Q: A tryptophan on one of the target's helices stands out at this site. The target is a HicB-like antitoxin domain-containing protein from Lactobacillales, possibly just one domain of it, and the binder is a nanobody.

Target sequence: MVIYYAVFNFAEDGINVVFPDLDNAATFGENMHEALYMAKDLLAGWLINAEDEKEAFPVPSDHLSIPVAPEDLLIPIEIDLAFYRKKFNSKPIKKTLTIPSYLNDLGNEAKINFSATLTEALKEKLEV

Starting nanobody: EVQLVESGGGLVQAGGSLRLSCVASGIILDNYYNAWYRQPPGNERDWVATIYDDRAGYADSVKGRFTVSRDNAKNTLYLQMNSLEPEDTATYYCWDFSNRIWGQGTLVTVSS

The two are predicted to dock like this:
Amino acid sequence: MVIYYAVFNFAEDGINVVFPDLDNAATFGENMHEALYMAKDLLAGWLINAEDEKEAFPVPSDHLSIPVAPEDLLIPIEIDLAFYRKKFNSKPIKKTLTIPSYLNDLGNEAKINFSATLTEALKEKLEV
Amino acid sequence: EVQLVESGGGLVQAGGSLRLSCVASGIILDNYYNAWYRQPPGNERDWVATIYDDRAGYADSVKGRFTVSRDNAKNTLYLQMNSLEPEDTATYYCWDFSNRIWGQGTLVTVSS
Repeated sequence: MVIYYAVFNFAEDGINVVFPDLDNAATFGENMHEALYMAKDLLAGWLINAEDEKEAFPVPSDHLSIPVAPEDLLIPIEIDLAFYRKKFNSKPIKKTLTIPSYLNDLGNEAKINFSATLTEALKEKLEV
Repeated sequence: EVQLVESGGGLVQAGGSLRLSCVASGIILDNYYNAWYRQPPGNERDWVATIYDDRAGYADSVKGRFTVSRDNAKNTLYLQMNSLEPEDTATYYCWDFSNRIWGQGTLVTVSS
């Protein structure tokens, strides 16, 4: 388990997330639930990449050393790196499904990526 | 060689527009994180915009004026900058999360 602080900046239509200790790497979400999910994903990706490149992890700043605007929140982001390493290493598999023909036709016309759409929906439903 | 090369910077009057390009070579831009950062003269590098899949997020200072996009067929990341202000003067860098590489930067100067 590792913890890094992120600055959550609240905009009118979403939340921006910045990690000062990760060279100001940033992500975003439409609401707090998504912002927290994306923050964990970014942190995990950064640390896994650093580990794979045999680089030292950035030293986490404590909450007193990070400047925060009055309207922003400083939020500790904790991740299980072993879990995220398994998640990132998952191979895609083929799954044969049936969907209503009108959705297939509309999806093709809109150039929807069906696999990406299904994956996103499953992640949301499973909260992963 | 693996690199990101930004272009499209220059001198522009306040209220003007510029389109920055970032062409990747030696790697393929995927649907994961790509971003634009900027470094104003004498200051730290600040986040500007991030694209992830087909979604984008922006720093408050540029929201509504800047648009990030990615063309995977051209292996290129773009930043459309409208309604430019003198405070937008900076060296702009593109960034690829998957390979953790930065471009060399392109200078944007906005005159009043």

Where does that tryptophan fit in?

A: It is target W46, which lies with L42, G45 and N49 opposite the binder's CDR3. CDR1 and CDR2 meet target T27, F28 and M38, while the framework reaches N16 and N24. Nanobody positions are counted sequentially along the chain. All structures and outcomes here are computed, and none comes from a binding measurement.

Q: True or false: F to A at position 97, in CDR3, makes the nanobody a weaker binder.

A: True, it is predicted to become weaker. Binder F97 lies against target L42, G45 and W46, whereas alanine holds no lasting contact. Binder Y32, Y33 and Y37 gain hydrogen bonds to the target backbone, but these apparently cannot make up for uncovering a hydrophobic patch.

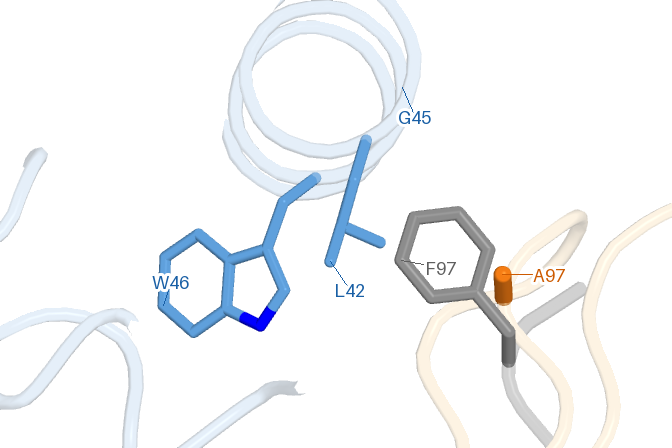
F to A at position 97 beside target L42, G45 and W46, with the old side chain gray, the new one orange and target residues blue. The close-ups each come from a single predicted structure, whose polar contacts are dashed; the text goes by what most predictions agree on, which may be fewer bonds.

Q: Does the variant with Y to A at position 52, in CDR2, enhance binding?

A: No, predicted binding falls sharply. Binder Y52 rests against target M38, and with alanine the model cannot place the nanobody reliably. Methionine sits well against aromatic rings, so that may be part of the loss.

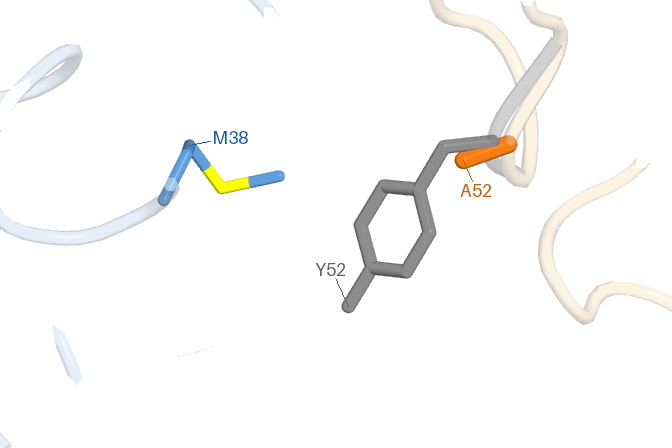
Y to A at position 52 near target M38, with the variant laid onto the parent's pose.

Q: Is the binder improved by Y to E at position 58, also in CDR2?

A: It appears so in the model, and this variant becomes the parent sequence. Both residues form a backbone hydrogen bond with target N16. Binder K63 now lies against target D13, but E58 brings a like charge near that same aspartate, and binder T50 loses its hydrogen bond to the backbone of target A26. These contacts do not explain the gain.

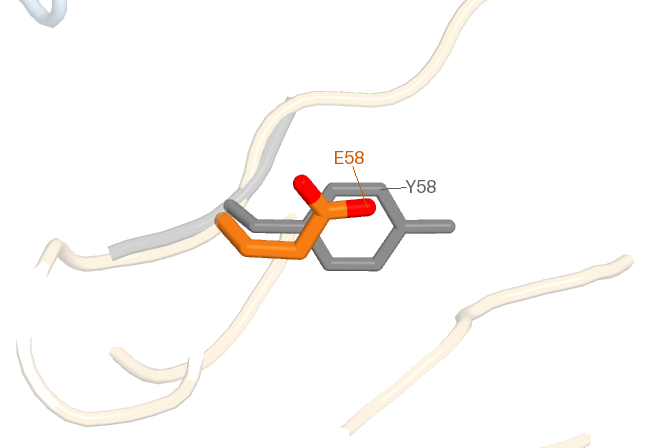
Y to E at position 58, with no target residue close enough to be drawn.

Q: True or false: R to L at position 100, in CDR3, weakens binding.

A: True, and the predicted loss is large. Binder R100 lies along target N49 and A50 and forms a salt bridge with E55. Leucine keeps none of this, the pose shifts, and binder Y33 loses its hold on target T27 and L42. The shorter, branched side chain may be unable to span this surface.

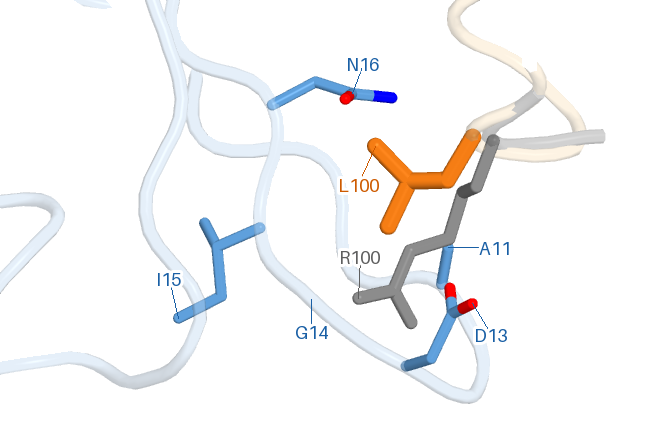
R to L at position 100, with the old binder laid onto the new pose and target A11, D13, G14, I15 and N16 drawn.

Q: Does F to M at position 97 enhance binding?

A: Yes, it is predicted to, and M97 joins E58 in the parent sequence. Methionine covers target L42, G45 and W46 just as phenylalanine does. The backbone hydrogen bond that F97 makes to target N49 in the E58 variant disappears, while binder R100 gains one to the backbone of W46. A flexible hydrophobic chain probably follows the helix surface better than a rigid ring.

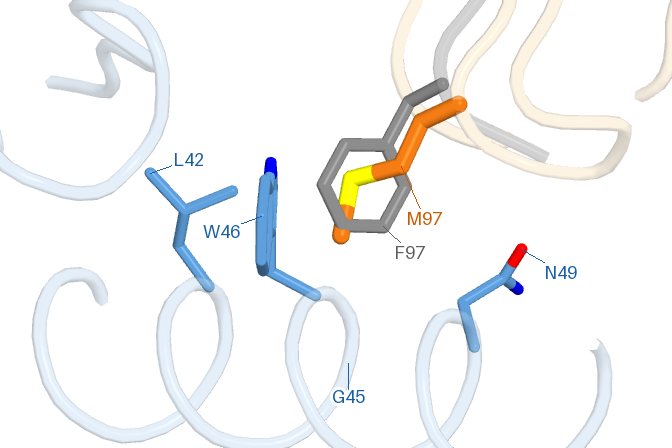
F to M at position 97 beside target L42, G45, W46 and N49.

Q: Is the binder improved by A to V at position 56, in CDR2?

A: It appears not; predicted binding hardly changes, and the parent sequence keeps alanine. Either residue only grazes target F28, so the added methyl groups seem to find little to cover.

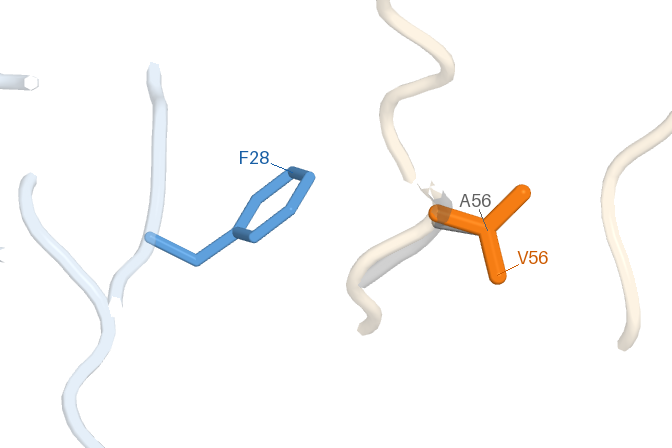
A to V at position 56 near target F28.

Q: True or false: Y to G at position 33, in CDR1, makes a weaker binder.

A: True, it is predicted to be much weaker, with no dependable placement on the target. Binder Y33 hydrogen-bonds to target T27 and lies against both T27 and L42, bridging a strand and a helix. Glycine offers neither ring nor hydroxyl, and may also loosen the loop.

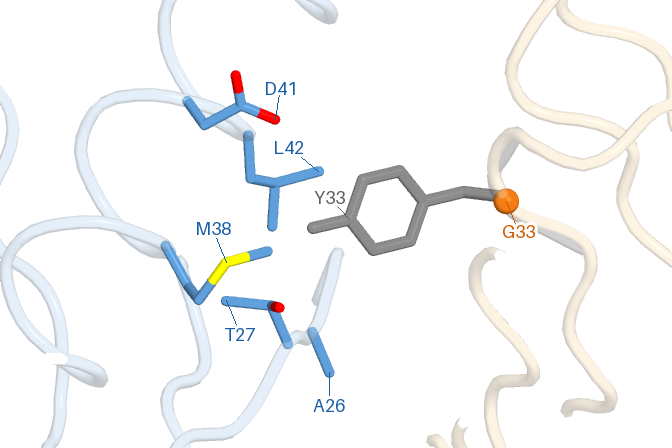
Y to G at position 33, with the variant laid onto the parent's pose near target A26, T27, M38, D41 and L42.

Q: Does M to A at position 97 enhance binding?

A: No, it greatly reduces predicted binding. Without methionine's cover over target L42, G45 and W46, the model finds no convincing complex. Alanine now fares worse than both phenylalanine and methionine, which suggests that this patch needs hydrophobic bulk.

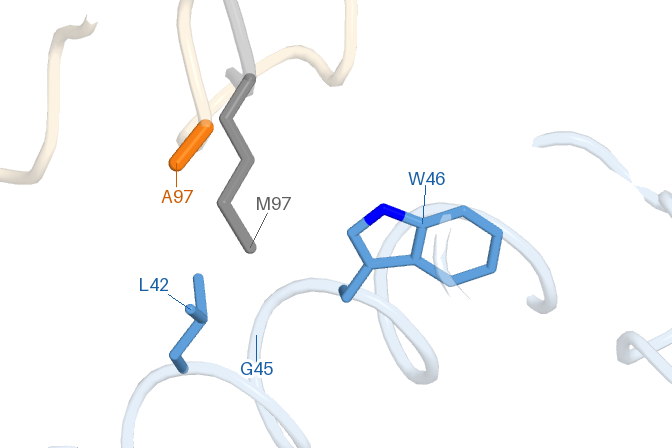
M to A at position 97 beside target L42, G45 and W46.

Q: Is the binder improved by S to E at position 98, in CDR3?

A: It appears not; modelled binding worsens. Serine and glutamate both just brush target N49, so the contacts give no clear reason. Added negative charge may be unwelcome on a loop that approaches target E53 and E55.

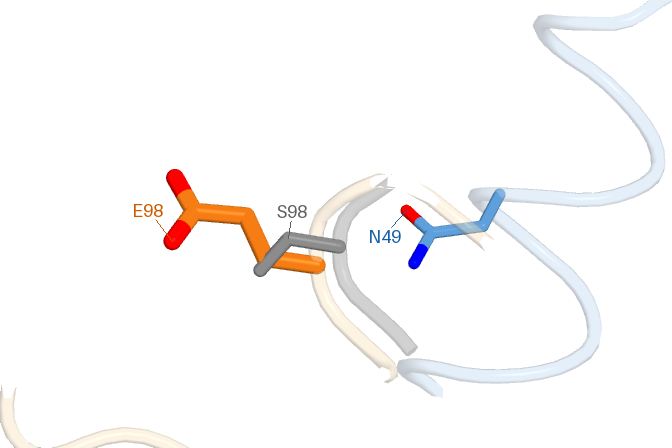
S to E at position 98 near target N49.

Q: True or false: with E58 and M97 in place, Y to A at position 52 weakens binding.

A: True, the predicted loss is again large. The ring that meets target M38 is gone and the nanobody's position becomes uncertain. The two retained mutations do not compensate.

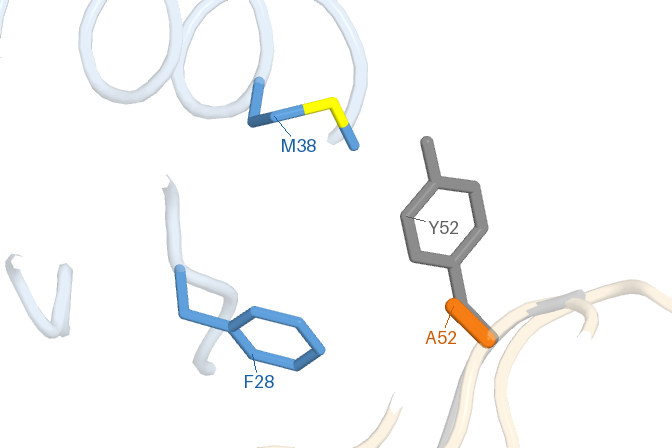
Y to A at position 52 near target F28 and M38, with the variant laid onto the parent's pose.

Q: Does Y to F at position 52 enhance binding?

A: No, predicted binding drops steeply, and again no reliable complex emerges. Phenylalanine keeps the ring, so an aromatic group for target M38 seems insufficient. The hydroxyl appears to matter, although Y52 shows no hydrogen bond to the target that would explain why.

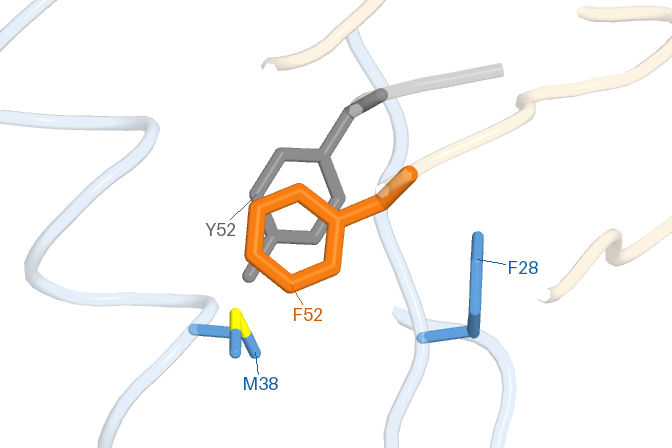
Y to F at position 52 near target F28 and M38.

Q: Is the binder improved by G to V at position 57, in CDR2?

A: It appears not; the prediction is far worse. Binder G57 makes only glancing contact with target F28, yet with valine the model cannot settle on a binding mode. A branched side chain may crowd the interface or disfavor a backbone shape that glycine allows.

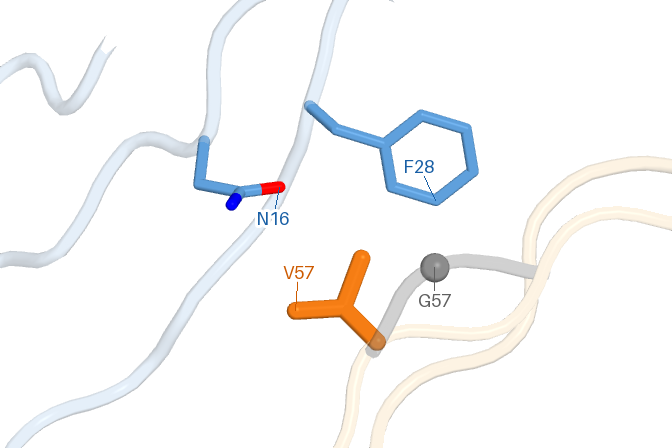
G to V at position 57 near target N16 and F28.

Q: True or false: T to L at position 50, in CDR2, makes a weaker binder.

A: True, it is predicted to be far weaker. Threonine touches target F28, while leucine reaches A26 and T27 as well, and binder S98 gains a backbone hydrogen bond to target N49. However, binder E58 moves away from target D13 and loses its bond to N16, and binder R100 loses its bond to the W46 backbone. The larger side chain may wedge the surfaces apart despite touching more itself.

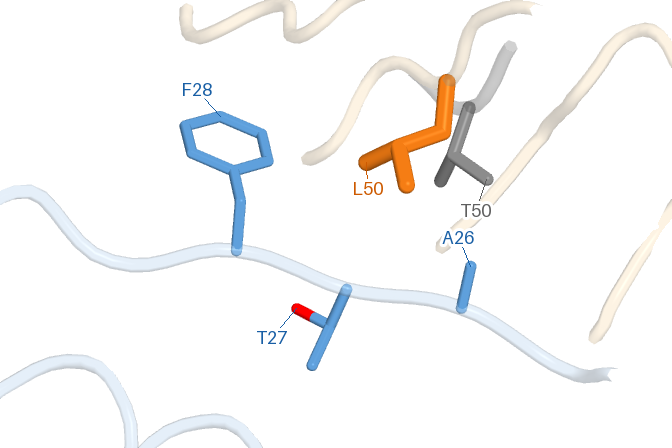
T to L at position 50 beside target A26, T27 and F28.

Q: Does Y to R at position 32, in CDR1, enhance binding?

A: No, predicted binding is much reduced, and the pose is no longer trustworthy. In the parent sequence, Y32 only skims target D41, G45 and F88. Arginine could in principle pair with D41, but nothing here supports that. The ring may help shape CDR1, since its light contacts hardly explain such a loss.

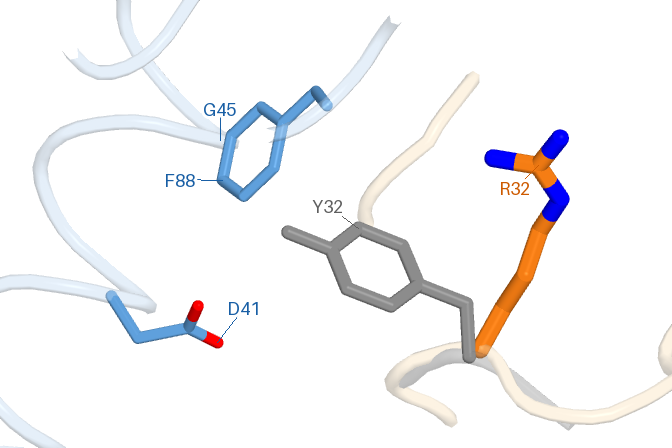
Y to R at position 32 near target D41, G45 and F88.

Q: Is the binder improved by S to D at position 98?

A: It appears not; modelled binding worsens greatly. Aspartate, like serine, only grazes target N49, but binder R100 loses its hydrogen bond to the backbone of target W46. Both acidic replacements do harm, consistent with a charge penalty, and the shorter one may disturb the loop more.

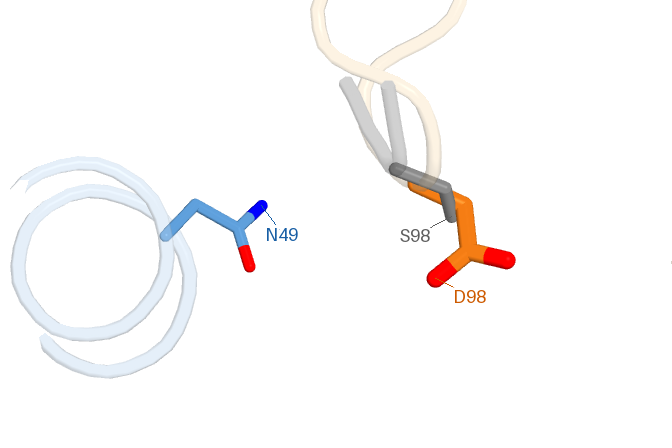
S to D at position 98 near target N49.

Q: True or false: R to F at position 100 makes a weaker binder.

A: False, it is predicted to become stronger, and F100 is kept. Arginine's salt bridge to target E55 and its hydrogen bond to the W46 backbone both go. Phenylalanine still covers W46, N49, A50 and E53, and lies against E55 too. Given leucine's result, the position seems to need reach and a flat face, which arginine and phenylalanine share, more than charge or hydrophobicity alone.

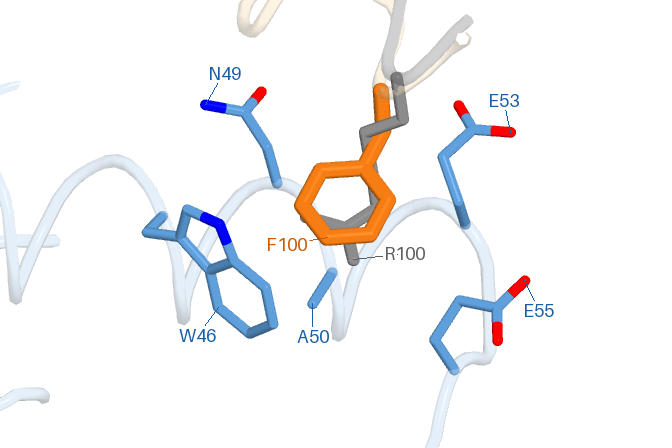
R to F at position 100 beside target W46, N49, A50, E53 and E55.

Q: Which design comes out best overall?

A: The one combining Y to E at position 58, F to M at position 97 and R to F at position 100. It is predicted to bind far better than the starting nanobody, with a confidently modelled interface. In it, binder T50 again hydrogen-bonds to the backbone of target A26, and binder D60 bonds to target N9.

Final sequence: EVQLVESGGGLVQAGGSLRLSCVASGIILDNYYNAWYRQPPGNERDWVATIYDDRAGEADSVKGRFTVSRDNAKNTLYLQMNSLEPEDTATYYCWDMSNFIWGQGTLVTVSS

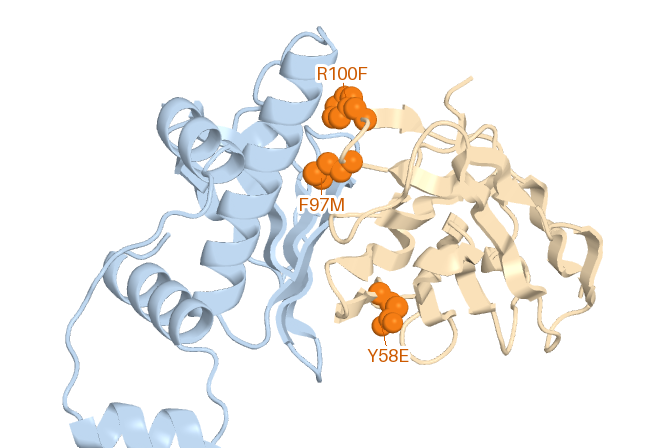
The whole final complex, with the target pale blue, the binder pale orange and the side chains that differ from the start as orange spheres.

Q: What does this target want from a binder?

A: The predictions favor broad cover of the helix around target W46, with a flexible hydrophobic methionine at binder position 97 and an aromatic ring at 100. They favor tyrosine at 33 for target T27 and L42, tyrosine specifically at 52 for M38, and the original Y32. Beside target F28, the small T50 and G57 are preferred, while 56 accepts alanine or valine. Glutamate is favored over tyrosine at 58, for unclear reasons. Binder Y37, R45, W47, R55 and K63 also contact the target, though no variant tests them.

The predictions argue against stripping the side chains at 33, 52 or 97, adding bulk at 50 or 57, and placing arginine at 32, an acidic residue at 98 or leucine at 100.